User: The target is a transcriptional regulator from Corynebacterium, possibly just one domain: MSRNHTREKFRKVRIDPGVIDQACTNLGLGDDKLGAKLRRSQTTIRQWRKGDTVPTASDLVRLQFLTGRPYSTMLICEDGGDDTDQVA

The starting nanobody, numbered sequentially, is: QVQLVESGGGLVQAGGSLRLSCTASGRTSSIEFVAWFRQAPGKEREFLATVEWDSGIAYYMDSVKGRFTISRDKGKNTVYLQMDSLKPEDTAVYYCTALVWYRGPSIYWGQGTQVTVSS

Folding the sequences together gives this model.
């Protein structure tokens, strides 16, 4: 017998790629060298830009330092609408 | 914790020079980067330059490259911002910031020092 589900929206969170652009600009570095300064691979930086992965809290602190952006502006909450209402 | 104290601000004529200092105290062995930002009235905070604590490698925004020099003295726990060829547009409160890694990253800010460049 199946249980009743409480429907929950899945929200997609990603970094605003402008944060990465600004960090690169501020340091005069491309993604590979920025990654090295953040102890991350170039692949991780690219994944952040694409929204495939989300930076950790620690990553966001470092990016905030390098950019001066308010934390509230660094992440984008993408509402996928009701089409993302899949039961886990 | 890390405390940061800036000094060296003041009033200077256009074309002049100032040297800002930022002295860190507390858990300074875990500093990764020190940066200078500035904020003019009614404007957003602006990143200027940063230095890697261990290597001493410095990075600059184009707006200050060639005029400003950031450096650090690990023995004195001090970071400097040498500002040459100052312009009235450089008038702002200048902030020292430190990125510290101790069981996770933390950012510390100084109180700021006023720099005023008169024409």
């Amino acid at each position: 017998m199946s249980r009743n589900h409480t429907r929950e929206k899945f929200r997609k969170v990603r970094i605003d790629p402008g944060v990465i652009d600004q960090a690169c600009t501020n340091l005069g570095l491309g993604d590979d060298k920025l990654g090295a300064k953040l102890r991350r691979s170039q692949t991780t930086i690219r994944q952040w830009r694409k929204g495939d992965t989300v930076p950790t809290a620690s990553d966001l602190v470092r990016l905030q330092f390098l950019t001066g952006r308010p934390y509230s502006t660094m992440l984008i909450c993408e509402d996928g609408g009701d089409d993302t209402d899949q039961v886990a | 914790q890390v405390q940061l104290v800036e000094s060296g601000g003041g009033l200077v004529q256009a074309g002049g020079s100032l040297r800002l200092s930022c002295t860190a105290s507390g858990r300074t062995s875990s500093i990764e980067f020190v940066a200078w930002f500035r904020q003019a009235p009614g404007k957003e905070r602006e990143f200027l330059a940063t230095v890697e604590w261990d290597s001493g490698i410095a990075y600059y925004m184009d707006s200050v490259k060639g005029r400003f020099t950031i450096s650090r003295d690990k023995g004195k726990n001090t970071v400097y911002l040498q500002m040459d060829s100052l312009k009235p547009e450089d008038t702002a409160v200048y902030y020292c910031t430190a990125l510290v890694w101790y069981r996770g990253p933390s950012i510390y800010w100084g109180q700021g020092t006023q720099v005023t460049v008169s024409s």

Advisor: Every structure and outcome here reflects a computer's prediction of the interface, not a laboratory measurement.

User: The first trial is V34P. The binder's Val34, in CDR1, only grazes the target's Phe65. Is the variant worth synthesizing for tighter binding?

Advisor: No, it is predicted to bind far worse, and the complex cannot be modelled reliably. Proline lacks a backbone NH and restricts the chain, so it may distort the segment facing Phe65.

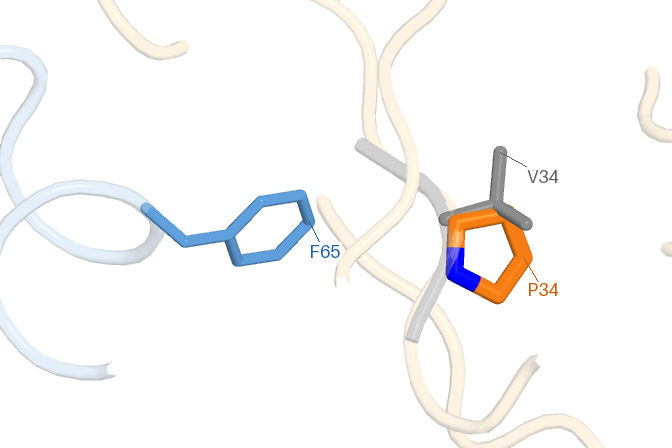
V34P laid onto the earlier design's pose near Phe65, with the old side chain gray, the new one orange and target residues blue. Dashes in these pictures mark polar contacts in a single prediction; some don't hold up in repeat predictions, and the text doesn't count them.

User: In CDR3, Leu99 rests against the target's Arg62 and Phe65. Does L99M bind less well?

Advisor: Yes, less well in the prediction. Methionine reaches the same residues, so the contacts don't explain the loss; branched, less flexible leucine may simply fit better.

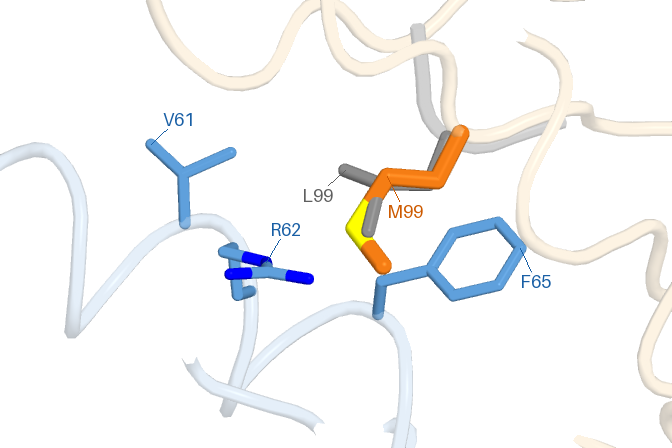
L99M with target Val61, Arg62 and Phe65.

User: Trp101, also in CDR3, lies against the target's Ser58 and Arg62. Does W101L enhance binding?

Advisor: Yes, binding is predicted to improve, and this becomes the working design. Leucine only brushes Arg62. Since less contact does better, the bulky indole may be an awkward fit here.

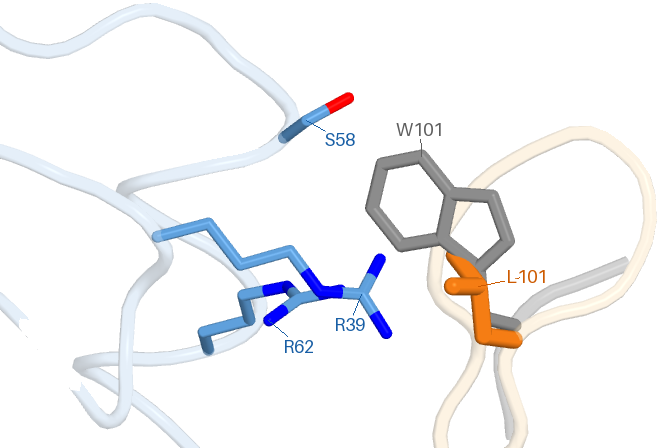
W101L with target Arg39, Ser58 and Arg62.

User: CDR1's Phe33 leans on the target's Phe65. Is binding worse or better with F33Q?

Advisor: Better, as modelled, so Gln33 joins Leu101 in the working design. It keeps the Phe65 contact and hydrogen-bonds to the target's Lys37, which a phenyl ring cannot do. The binder's Phe47 also gains packing against target Leu27, and its Tyr59 against Leu29 and Lys37. A polar group beside the lysine probably helps the binder settle.

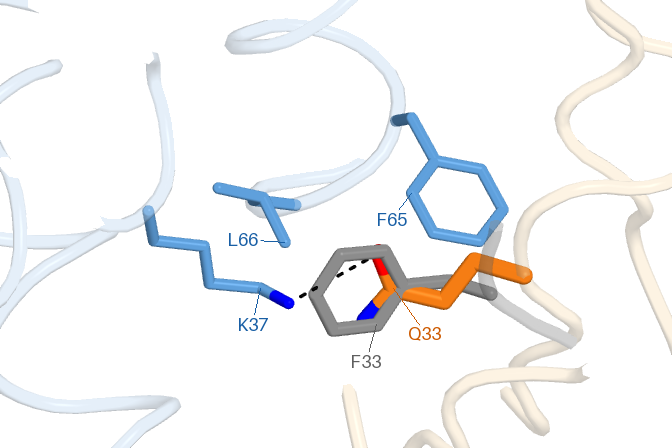
F33Q with target Lys37, Phe65 and Leu66.

User: Next is S30D/Q33D. The binder's Ser30 has no lasting target contact, while Gln33 meets Lys37 and Phe65. Is this one worth making?

Advisor: Likely yes: predicted binding improves, and both substitutions are carried forward. Asp33 forms a salt bridge with Lys37 and still touches Phe65, while Asp30 stays clear of the target. The binder's Met61 gains a backbone-to-backbone hydrogen bond with target Asn26. The charge pair is a plausible cause, but this trial cannot separate the two substitutions.

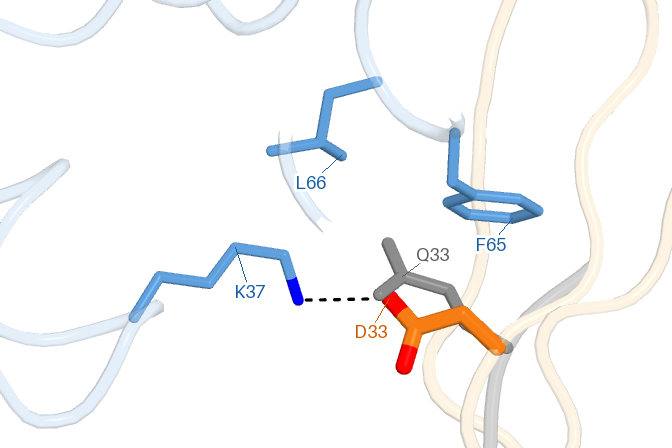
Q33D with target Lys37, Phe65 and Leu66.

User: Ala98 in CDR3 has only slight contact with the target's Phe65. Does A98G bind less well than the working design?

Advisor: No, it is expected to bind about as well, and Ala98 stays. Glycine is just as marginal to Phe65, so the methyl group seems to contribute little.

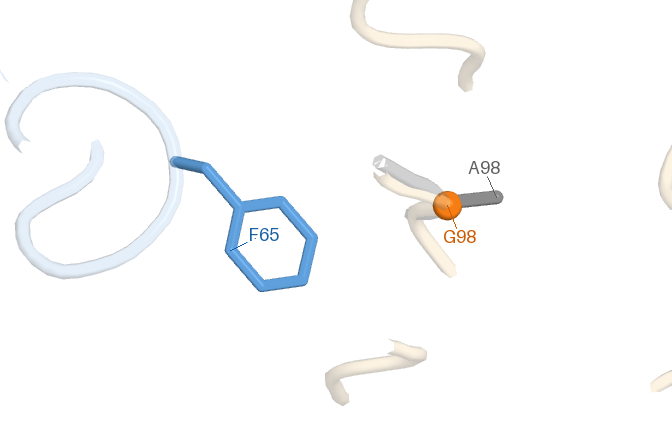
A98G with target Phe65.

User: Does A98S, at that same position on the fringe of Phe65, enhance binding?

Advisor: No, predicted binding is essentially unaltered, so it isn't kept. Serine gains no hydrogen bond to the target. All three small residues appear interchangeable here.

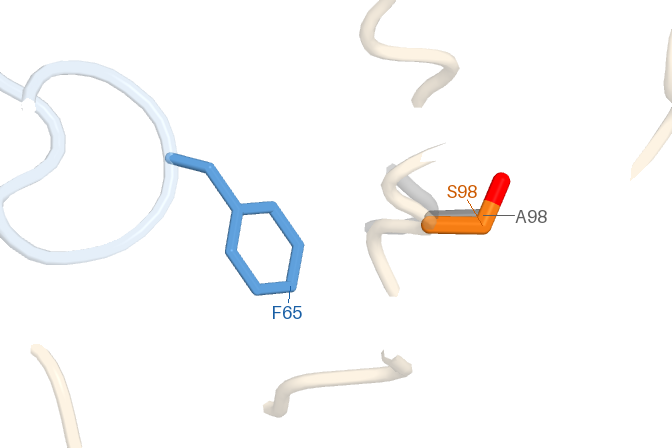
A98S with target Phe65.

User: CDR3's Pro105 sits against the target's Ser58 and Val61. Is binding worse or better with P105A?

Advisor: Neither, by the prediction, and proline remains. Alanine keeps both contacts; elsewhere the binder's Leu99 regains Arg62 and its Met61 loses target Thr25. A small nonpolar side chain apparently suffices, without the ring.

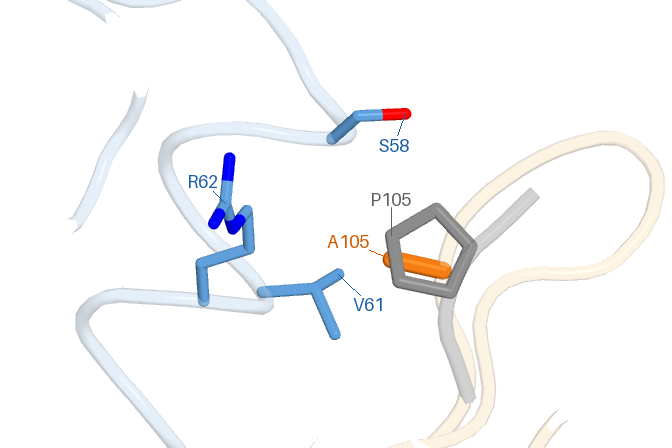
P105A with target Ser58, Val61 and Arg62.

User: V34D returns to the binder valine that skims Phe65. Would it be worth synthesizing?

Advisor: Probably not; computed binding looks unchanged, so valine stays. Aspartate also skims Phe65, and the binder's Thr50 picks up target Leu27. Tolerance of a charge here suggests that proline's problem lies in the backbone.

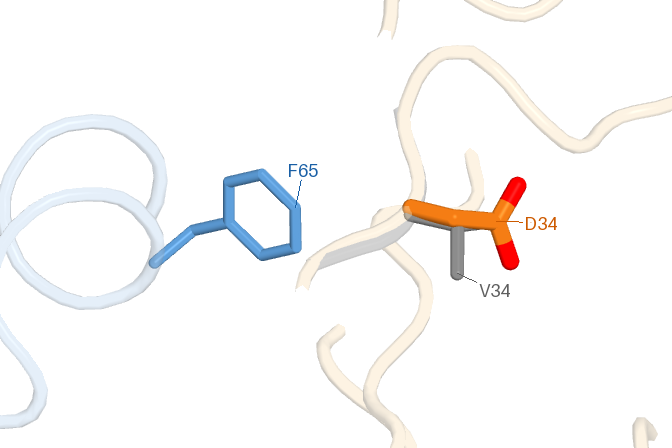
V34D with target Phe65.

User: Ile107 in CDR3 covers the target's Val61, Gln64 and Phe65. Does I107R weaken binding?

Advisor: Yes, it is predicted to, and it is dropped. Arginine touches Gln64 and Phe65 and hydrogen-bonds to both backbones and the Gln64 side chain, but loses Val61. The binder's Thr97 gains Phe65, while its Met61 loses Thr25. The new bonds may not repay leaving Val61 and confining a long, charged chain.

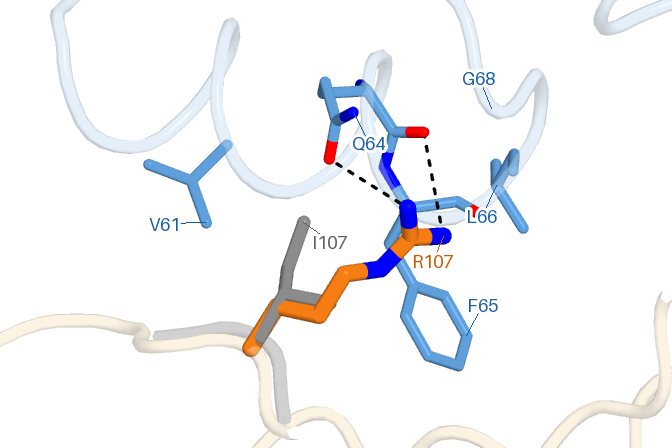
I107R with target Val61, Gln64, Phe65, Leu66 and Gly68.

User: CDR1's Ala35 sits against the target's Phe65. Does A35L enhance binding?

Advisor: No, predicted binding falls sharply and no dependable binding mode emerges, so alanine stays. There is probably too little room for leucine beside the ring.

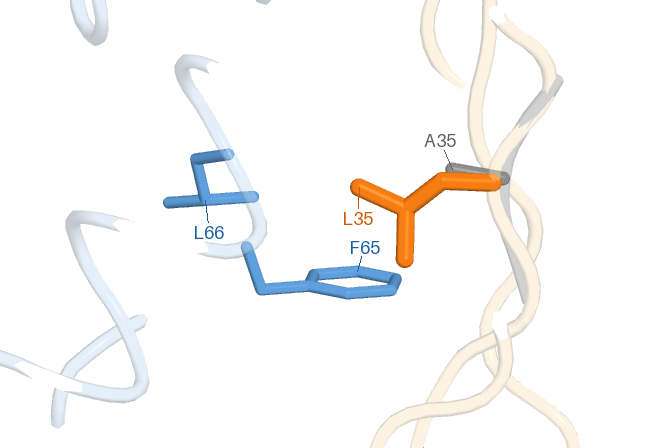
A35L laid onto the earlier design's pose, with target Phe65 and Leu66.

User: Neither Asp30 in CDR1 nor Arg103 in CDR3 contacts the target consistently. Is binding worse or better with D30S/R103G?

Advisor: Neither in the model, and the working design stands. Both replacements also lack stable contacts. This hints that Asp33 drives the S30D/Q33D gain, though the accompanying R103G leaves that uncertain.

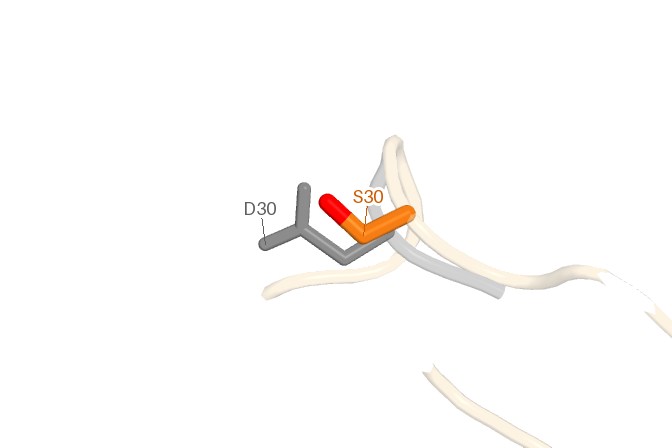
D30S, with no target residue close enough to be drawn.

User: Then L101D/R103G. The binder's Leu101 just brushes target Arg62, and Arg103 has no regular partner. Is it worth making?

Advisor: Probably not; expected binding is about the same, and neither substitution is kept. Asp101 forms a salt bridge with Arg62, the binder's Leu99 regains that arginine, and Gly103 stays away from the target. One substitution could be masking the other.

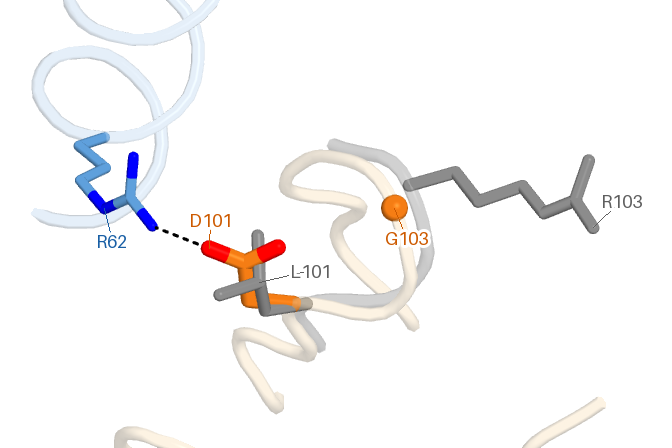
L101D/R103G with target Arg62.

User: Does L101D alone, replacing that lightly engaged leucine, bind less well?

Advisor: No, it is predicted to bind equally well, so masking looks unlikely and Leu101 stays. The same salt bridge and Leu99 contact appear. Arg62 already pairs with the binder's Glu32, so a second acid may only offset its cost of shedding water.

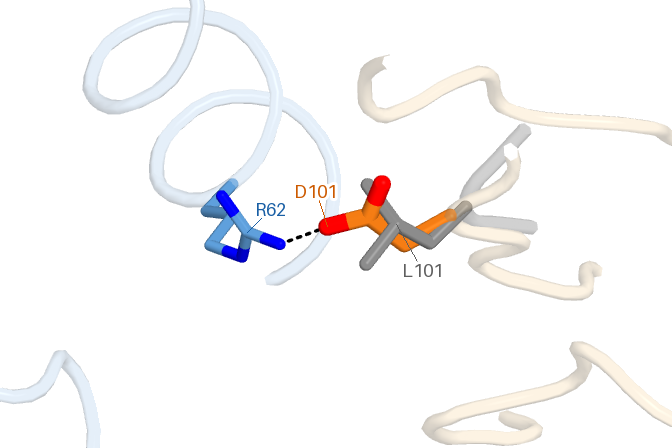
L101D with target Arg62.

User: Back at the binder's Ile107, over Val61, Gln64 and Phe65, does I107N enhance binding?

Advisor: No, modelled binding is about level, and isoleucine remains. Asparagine hydrogen-bonds to Gln64 and the Val61 backbone and still touches Phe65, as now does the binder's Thr97. Polarity is thus tolerated, which points to arginine's length, charge or loss of Val61 as its drawback.

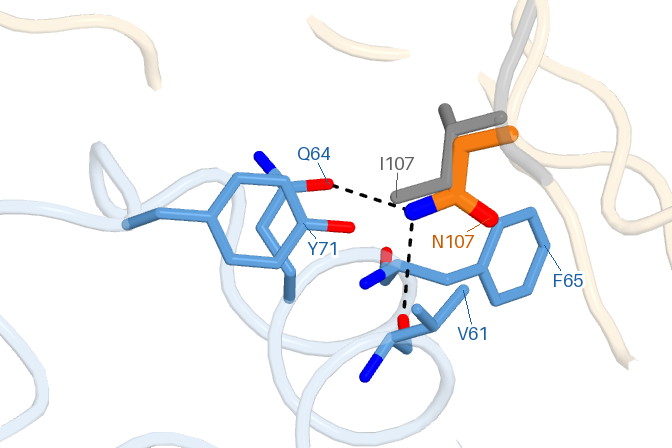
I107N with target Val61, Gln64, Phe65 and Tyr71.

User: The binder's Asp33 pairs with Lys37 and touches Phe65. Is binding worse or better with D33Y?

Advisor: Far worse in the prediction, so Asp33 stays. Tyrosine keeps Phe65 but forfeits the salt bridge. The binder's Phe47 loses Leu27, Tyr59 loses Leu29, and Met61 loses its backbone bond to Asn26. New links from its Glu32 to Arg39 and Tyr59 to Lys37 don't compensate. The pattern resembles the Phe33 start, suggesting that an aromatic ring here unseats the neighboring contacts.

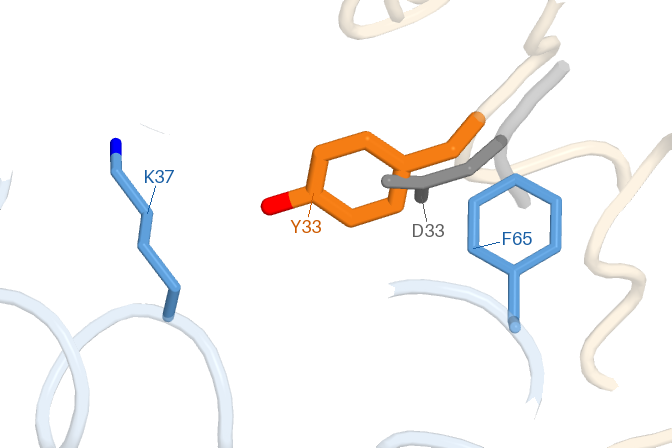
D33Y with target Lys37 and Phe65.

User: D33E replaces that same aspartate between Lys37 and Phe65. Is it worth synthesizing?

Advisor: Probably not; predicted binding is similar, and aspartate is retained. Glutamate preserves both the salt bridge and the Phe65 contact, so charge seems to matter more than exact length.

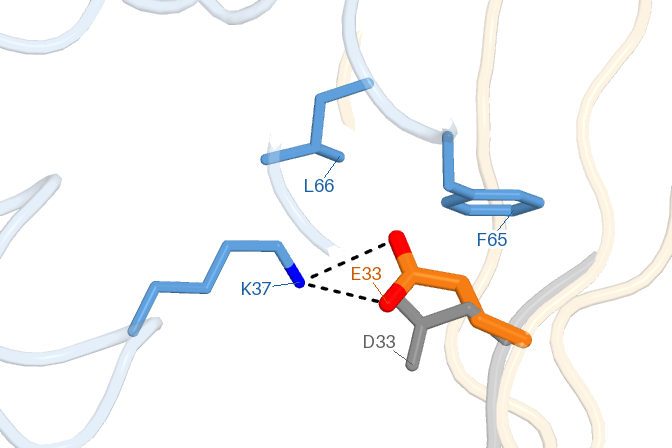
D33E with target Lys37, Phe65 and Leu66.

User: Does A35I, at the binder alanine lying against Phe65, bind less well than the working design?

Advisor: Yes, much less well as computed, and it is discarded. Isoleucine reaches Phe65 and Leu66, and the binder's Glu32 gains a salt bridge with Arg39. However, its Met61 loses the backbone bond to Asn26 and Ile107 loses Gln64. As with leucine, extra bulk probably pushes the binder out of position.

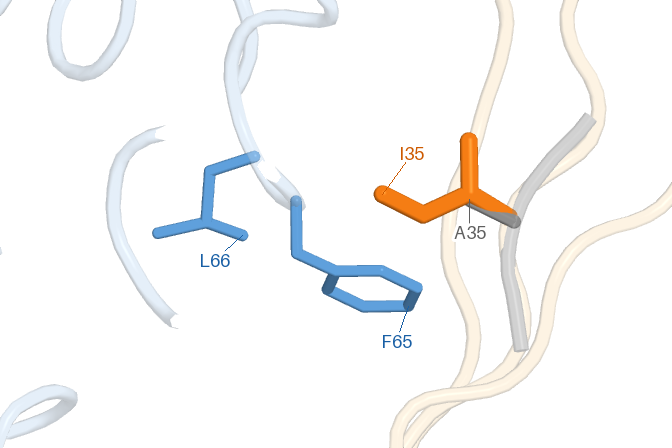
A35I with target Phe65 and Leu66.

User: Which design is best overall, and what does this target want?

Advisor: The best carries S30D/F33D/W101L and is predicted to bind far better than the start, with a confidently modelled interface: QVQLVESGGGLVQAGGSLRLSCTASGRTSDIEDVAWFRQAPGKEREFLATVEWDSGIAYYMDSVKGRFTISRDKGKNTVYLQMDSLKPEDTAVYYCTALVLYRGPSIYWGQGTQVTVSS

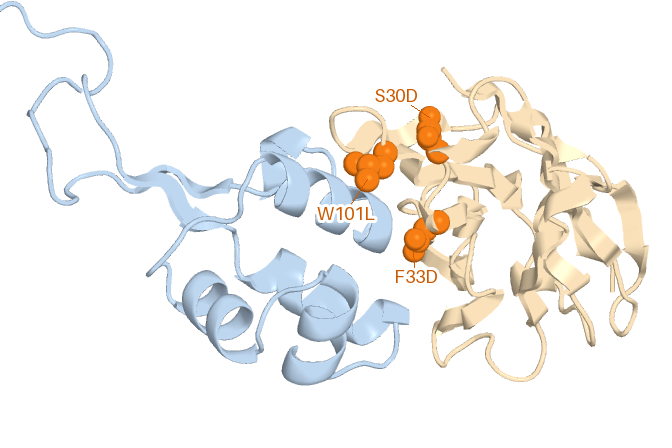
The final complex, with the target pale blue, the binder pale orange and side chains that differ from the start as orange spheres.

The predictions favor a close fit around the target's helical Phe65, supplied by binder positions 33, 35, 99 and 107. They prefer small alanine at 35, leucine over methionine at 99, and isoleucine or asparagine at 107. Position 33 does best with aspartate or glutamate, which joins the binder's Glu52 in pairing with Lys37.

The binder's Glu32 pairs with Arg62, and proline or alanine at 105 covers Ser58 and Val61. Framework Phe37 meets target Thr67 and Gly68, while Phe47, Met61 and CDR2's Tyr59 cover Thr25 to Leu27 and Leu29, though none of these four is varied. Binder positions 30, 98 and 103 look permissive, and 101 accepts leucine or aspartate.

The predictions argue against aromatic rings at 33, proline at 34, bulk at 35, tryptophan at 101 and arginine at 107. Added polar bonds alone do not ensure better predicted binding; they seem to pay when the surrounding fit improves too.